A phenylalanine on one helix, with leucines, a valine and a second phenylalanine for company, marks the surface of interest on this target, an HTH tetR-type domain-containing protein from Robbsia. The binder is a helical miniprotein of 74 residues, so any residue numbered above 100 here belongs to the target.

Target sequence: MAEDKRLRHPPGGGYARGEETRLRIIEAAIGVFGERGFDAATTREIAQRAGVNPPALQYYFENKDGVYRACAEHMASTSRARFDPVLARVEAALKAGITEEEAIDLFCDLLDVLVEHLLNSTDYRSRHLFMARVQSGHAPDEGIEALRRKVSHPINRAATALLSRLSGLSSDDVALRMKSLMLFGQVFVFHVARPMALHLMKWNDFDADSIAAVKKMVREQTATTLRGWLTELRDTPAKK

Starting binder: SSAKTFYLLFLLFVALVNVYYERKAKGDDDDDDDEIAKKIVKRMKYTHNHFKFWFGDGDMSDVDDFLDDLEDAV

All structures and binding effects are computed, not measured, and may be mistaken. Each candidate is made from the current lead, which is initially the starting design.

The first candidate carries Phe55→His in the binder's second helix. The starting design has no reliable placement on the target, so Phe55 has no partners we can name. The mutation is predicted to be neutral and is not kept. With the more polar ring, the placement remains uncertain.

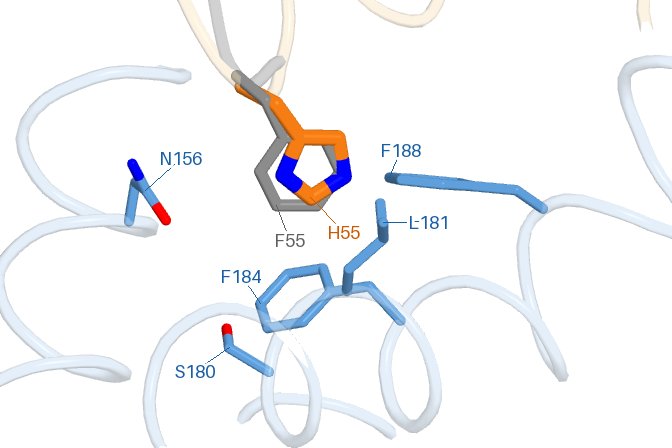
Phe55→His near target Leu181, Phe184 and Phe188, with the old side chain in gray, the new one in orange and target residues in blue. Only one of the repeated predictions is pictured each time, with dashes for its possible hydrogen bonds; the discussion ignores those that don't recur across predictions.

Phe51→Glu puts a charge one turn earlier on that helix, replacing another ring with no assignable contacts. This too is predicted to be neutral, and the starting design stays. Glu51 finds no lasting partner on the target.

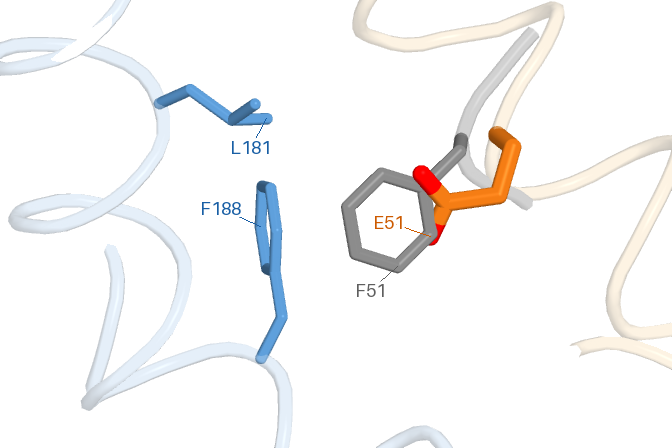
Phe51→Glu, shown with target Leu181 and Phe188.

Phe55→Pro returns to the first position, whose contacts are still undefined. It is predicted to be deleterious. No dependable binding mode emerges, though proline lacks a backbone amide hydrogen and may disturb the end of the helix in a way histidine does not.

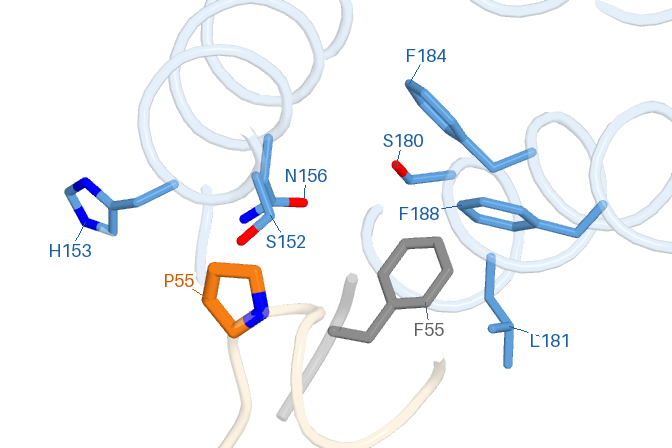
Phe55→Pro, with target Asn156, Leu181, Phe184 and Phe188.

The next candidate pairs Lys24→Ile in the first helix with Thr47→Ile in the second, replacing polar residues whose partners are unknown. Together they are predicted to be deleterious. The added hydrophobic surface does not settle the binder, and neither mutation can be blamed individually.

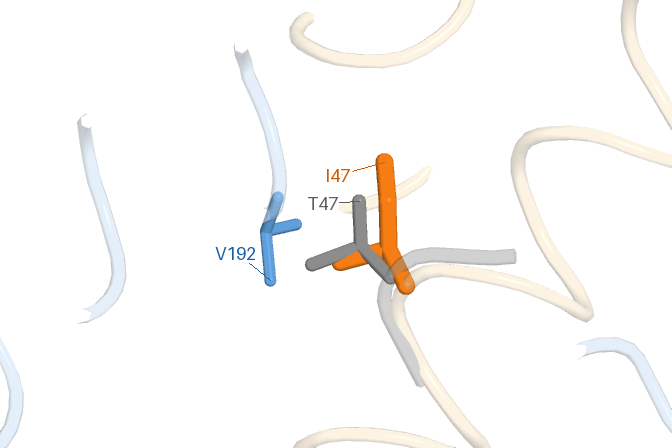
Thr47→Ile beside target Val192.

Tyr21→Lys exchanges a ring in the first helix, again without defined contacts, for a flexible cation. The predicted effect is deleterious, so the starting design remains the current lead. Neither version docks convincingly, which leaves no structural explanation.

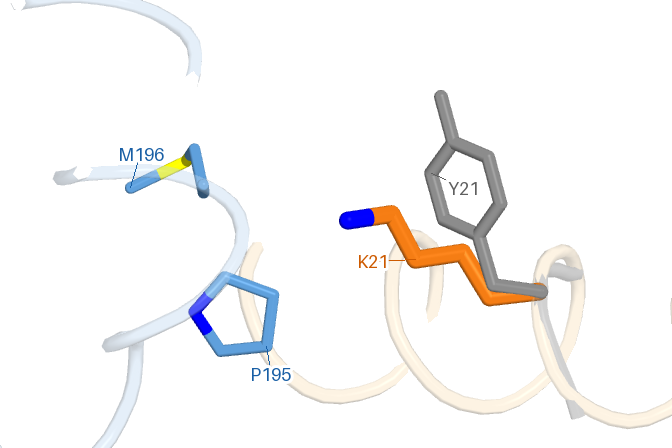
Tyr21→Lys near target Pro195 and Met196, with the old binder superposed on the new pose.

Asn18→Trp, also in the first helix, replaces a small amide that has no established partner. The mutation is predicted to be strongly beneficial, and this candidate becomes the current lead. The binder now takes a definite position, with Trp18 lying against target Val192, Ala193, Arg194 and Pro195. The broad indole probably supplies a nonpolar anchor that asparagine cannot.

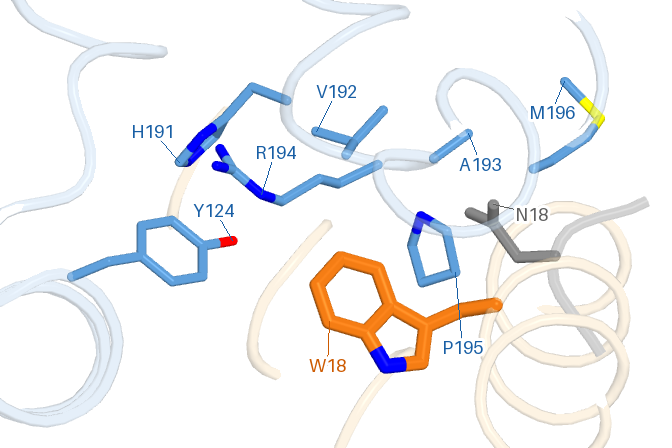
Asn18→Trp, with target Val192, Ala193, Arg194 and Pro195.

On that background, Tyr21→Leu and Phe53→Ile come together. Binder Tyr21 rests on target Pro195, Met196 and His199, while Phe53 touches Ile144, Leu147, Val151 and Ser152 and has a backbone hydrogen bond to Ser152. The pair is predicted to be deleterious and is dropped. Leu21 no longer reaches His199, and Ile53 keeps the hydrogen bond but packs only against Ile144 and Leu147. Elsewhere the second helix gains contacts, while binder Val14, Glu22 and Lys24 lose theirs. The first helix may be loosening, but either mutation could be responsible.

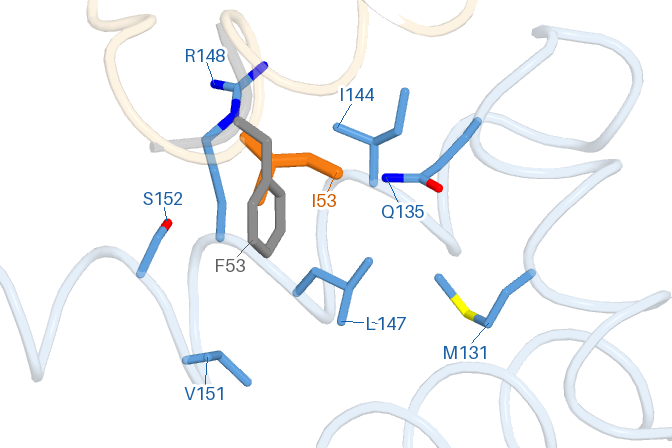
Phe53→Ile among target Ile144, Leu147, Val151 and Ser152.

Asp57→Glu lengthens a binder loop residue that forms a salt bridge with target Arg177. The change is predicted to be neutral and is not carried forward. Glu57 holds no steady contact, and binder Lys52 ends up near the like charge of target Arg148. The salt bridge therefore seems to contribute little.

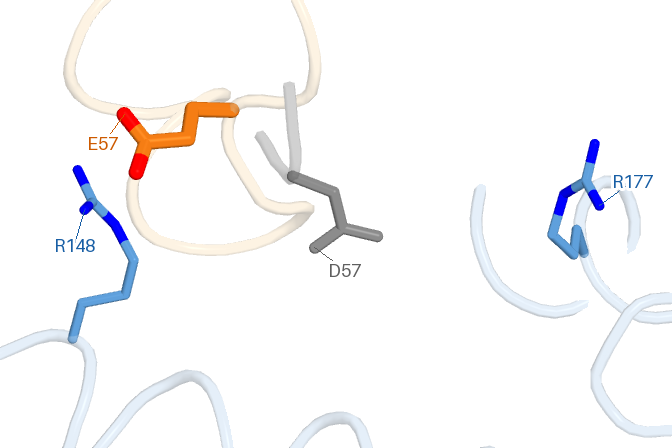
Asp57→Glu, with target Arg148 and Arg177.

Trp54→Ser alters a second-helix residue nestled among target Leu114, Ser152, Ile155 and Phe188, the phenylalanine that marks the site. This is predicted to be strongly deleterious. The binder loses its defined position altogether, presumably because a small hydroxyl side chain cannot fill the largely hydrophobic pocket the indole occupied.

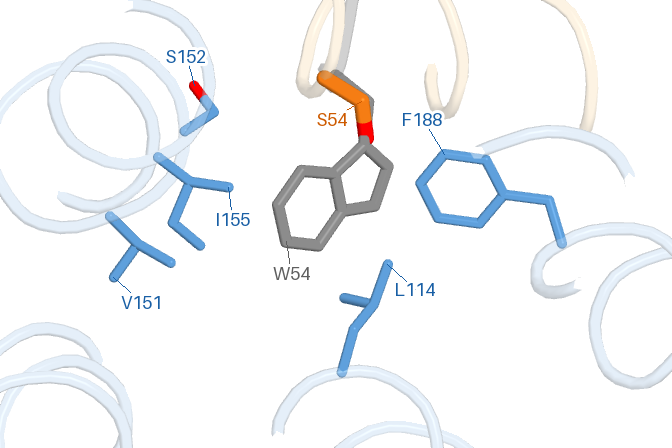
Trp54→Ser among target Leu114, Ser152, Ile155 and Phe188.

In the current lead, binder Thr47 touches target Val192, and Thr47→Trp enlarges it considerably. A strongly deleterious effect is predicted. Again the binder cannot be placed with confidence. There may be too little room for an indole where the second helix approaches the target.

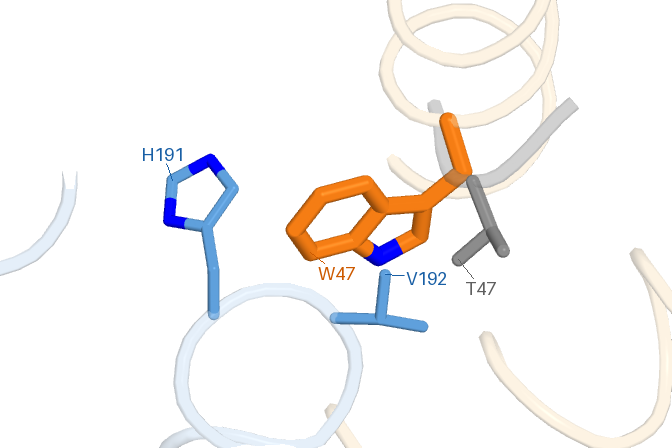
Thr47→Trp beside target His191 and Val192.

Tyr21→Lys comes up again, now with the tyrosine lying across target Pro195, Met196 and His199. Here it is predicted to be strongly deleterious, and the defined binding mode disappears. Lysine is probably a poor substitute for a flat ring on this mostly nonpolar patch. That reading also fits the earlier lysine and leucine candidates, although the leucine was not tested alone.

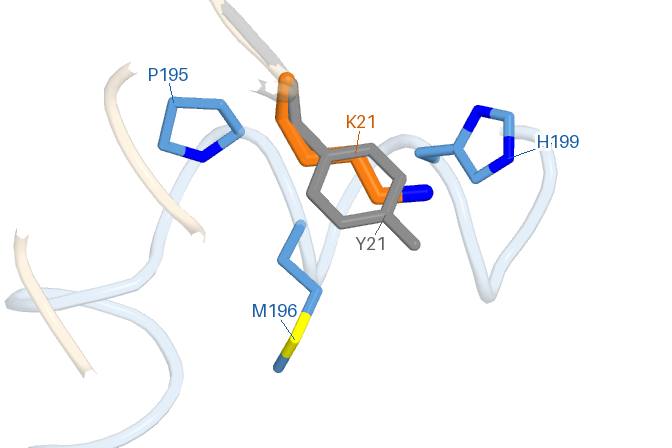
Tyr21→Lys near target Pro195, Met196 and His199, with the variant superposed on the earlier design's pose.

Phe53→Met changes the binder ring that sits against target Ile144, Leu147, Val151 and Ser152. It is predicted to be beneficial, and Met53 joins Trp18 in the current lead. The methionine lies along Leu147 and Arg148 and retains the backbone hydrogen bond to Ser152, while binder Trp54 gains a backbone hydrogen bond to target Asn156. Binder Thr47, Phe51 and Phe55 give up some packing. A flexible, unbranched chain may let the helix seat itself better than a rigid ring or a branched isoleucine does.

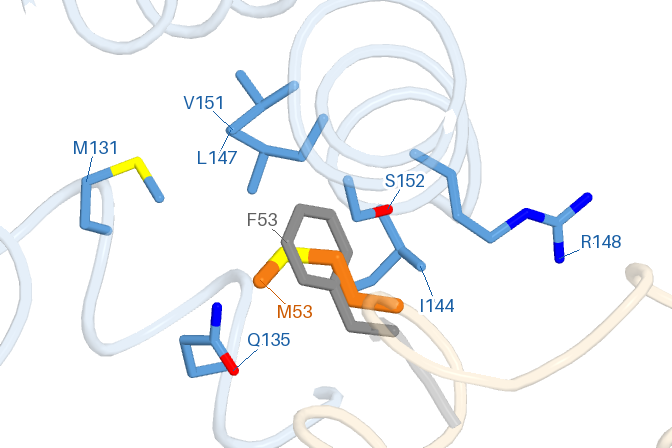
Phe53→Met, with target Ile144, Leu147, Arg148 and Ser152.

Arg43→Leu removes a charge from the second helix at a position with no persistent target contact. The mutation is predicted to be strongly deleterious, so the arginine stays. Leu43 does not engage the target either, and the contacts do not explain the result. An effect on the binder's own fold or charge balance is possible.

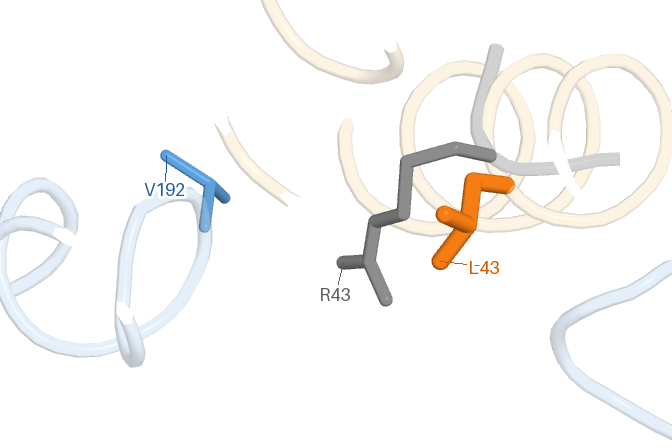
Arg43→Leu, shown with target Val192.

Another candidate combines His50→Phe with Phe55→Tyr. Binder His50 meets target Phe188, His191 and Val192, and Phe55 leans on Leu181 and Phe188. The combination is predicted to be beneficial, and both mutations enter the current lead. Phe50 keeps the histidine's partners and also reaches target Leu118, while Tyr55 touches the same residues as before. Binder Trp54 adds packing against Asn156 and Phe184. A less polar ring plausibly suits the hydrophobic surroundings of position 50, but the gain belongs to the pair.

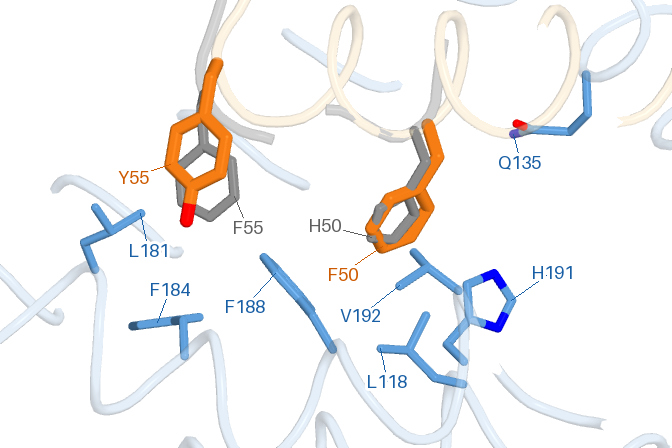
His50→Phe and Phe55→Tyr, with target Leu118, Leu181, Phe188, His191 and Val192.

Trp54→Phe trims the binder ring that now touches target Leu114, Ser152, Ile155, Asn156, Phe184 and Phe188. The prediction is neutral, and tryptophan is retained. Phe54 packs only against Ser152 and Phe188 but preserves the backbone hydrogen bond to Asn156. Set beside the serine result, this suggests that the pocket needs a substantial hydrophobic ring, though not necessarily the whole indole.

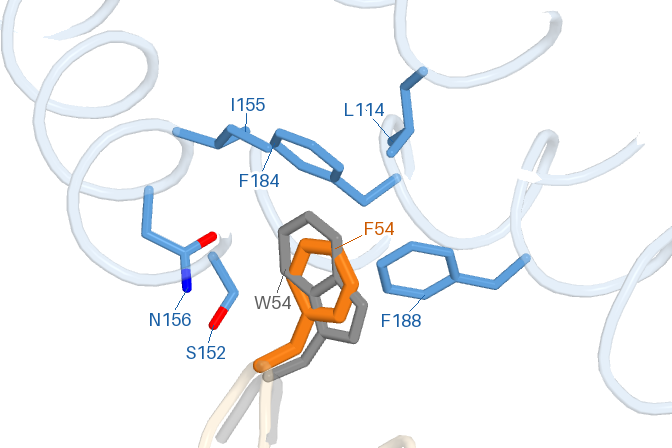
Trp54→Phe among target Leu114, Ser152, Ile155, Asn156, Phe184 and Phe188.

Val14→Leu is tried together with the reversion Tyr55→Phe. Binder Val14 contacts target Val192, and Tyr55 contacts Leu181 and Phe188. This candidate is predicted to be neutral, leaving the current lead unchanged. Leu14 has no steady partner, whereas Phe55 keeps those of the tyrosine. Binder Met53 gains packing on Ser152, and Trp54 loses its packing on Asn156 and Phe184. The tyrosine hydroxyl looks dispensable, which hints that Phe50 mattered more in the earlier pair, but the accompanying mutation prevents a clean comparison.

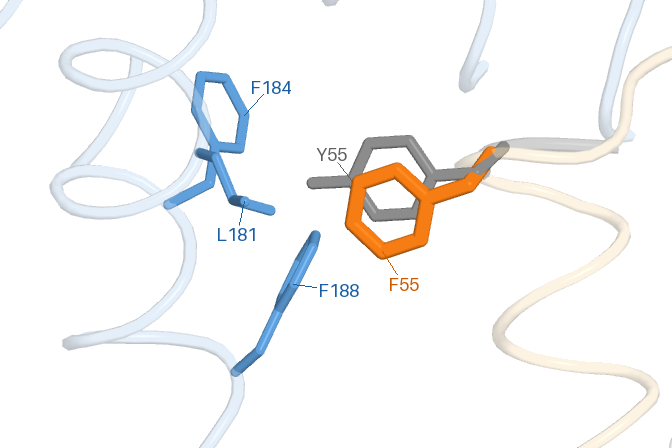
Tyr55→Phe beside target Leu181, Phe184 and Phe188.

Trp18→Asn and Glu22→Asp shrink neighbouring side chains on the first helix, where Trp18 covers target Val192 through Pro195 and Glu22 touches Pro195. The two together are predicted to be deleterious and are not kept. Asn18 hydrogen-bonds to the backbone of Val192, and both new residues touch Pro195, but the wider packing is gone and binder Trp54 loses Phe184. Loss of the indole is the likely cause, given its earlier effect alone, although Asp22 may contribute.

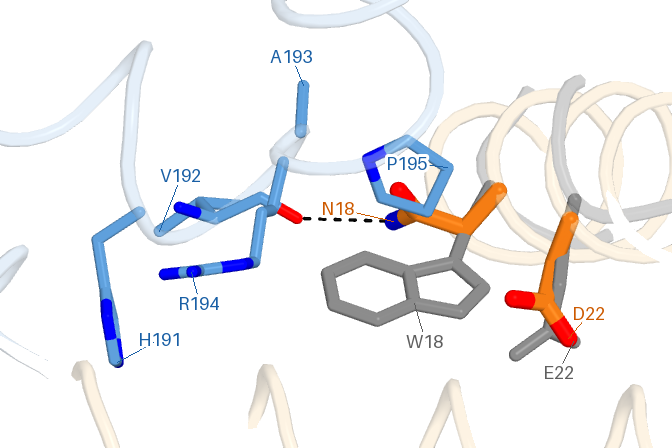
Trp18→Asn and Glu22→Asp, with target Val192, Ala193, Arg194 and Pro195.

The best design overall carries Asn18→Trp, His50→Phe, Phe53→Met and Phe55→Tyr. It is predicted to bind far better than the starting design, and its interface is modelled with confidence.

Final binder: SSAKTFYLLFLLFVALVWVYYERKAKGDDDDDDDEIAKKIVKRMKYTHNFFKMWYGDGDMSDVDDFLDDLEDAV

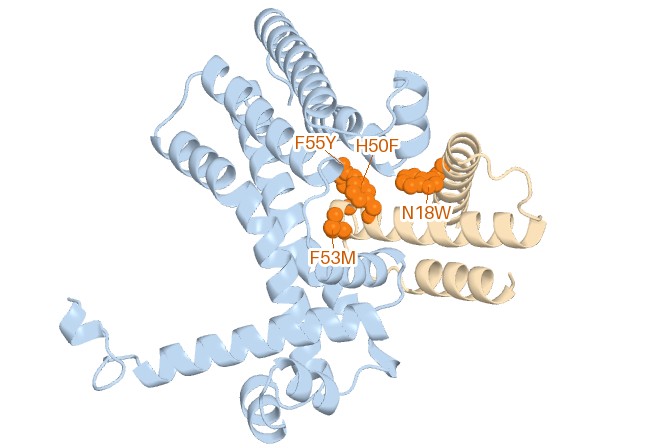
The final complex, with the target in pale blue, the binder in pale orange and the side chains that differ from the start as orange spheres.

For this target, the predictions favor a binder that presents hydrophobic side chains from two helices. On the first, they favor tryptophan at position 18 against target Val192 through Pro195, and tyrosine at 21 over Pro195, Met196 and His199. On the second, they favor a large ring at 54, tryptophan or phenylalanine, against target Ser152 and Phe188, and a flexible methionine at 53 along Leu147 and Arg148. Backbone hydrogen bonds to target Ser152 and Asn156 accompany that packing. Phenylalanine at 50 and tyrosine at 55, favored as a pair, complete the aromatic cluster around target Phe188, and phenylalanine appears acceptable at 55 too.

The predictions argue against lysine at binder position 21, serine at 54, proline at 55 and tryptophan at 47. They also disfavor leucine in place of Arg43, even though that residue makes no steady contact. The salt bridge from binder position 57 seems optional, and predicted binding appears to depend mainly on how well the nonpolar side chains fit around target Phe188 and Pro195.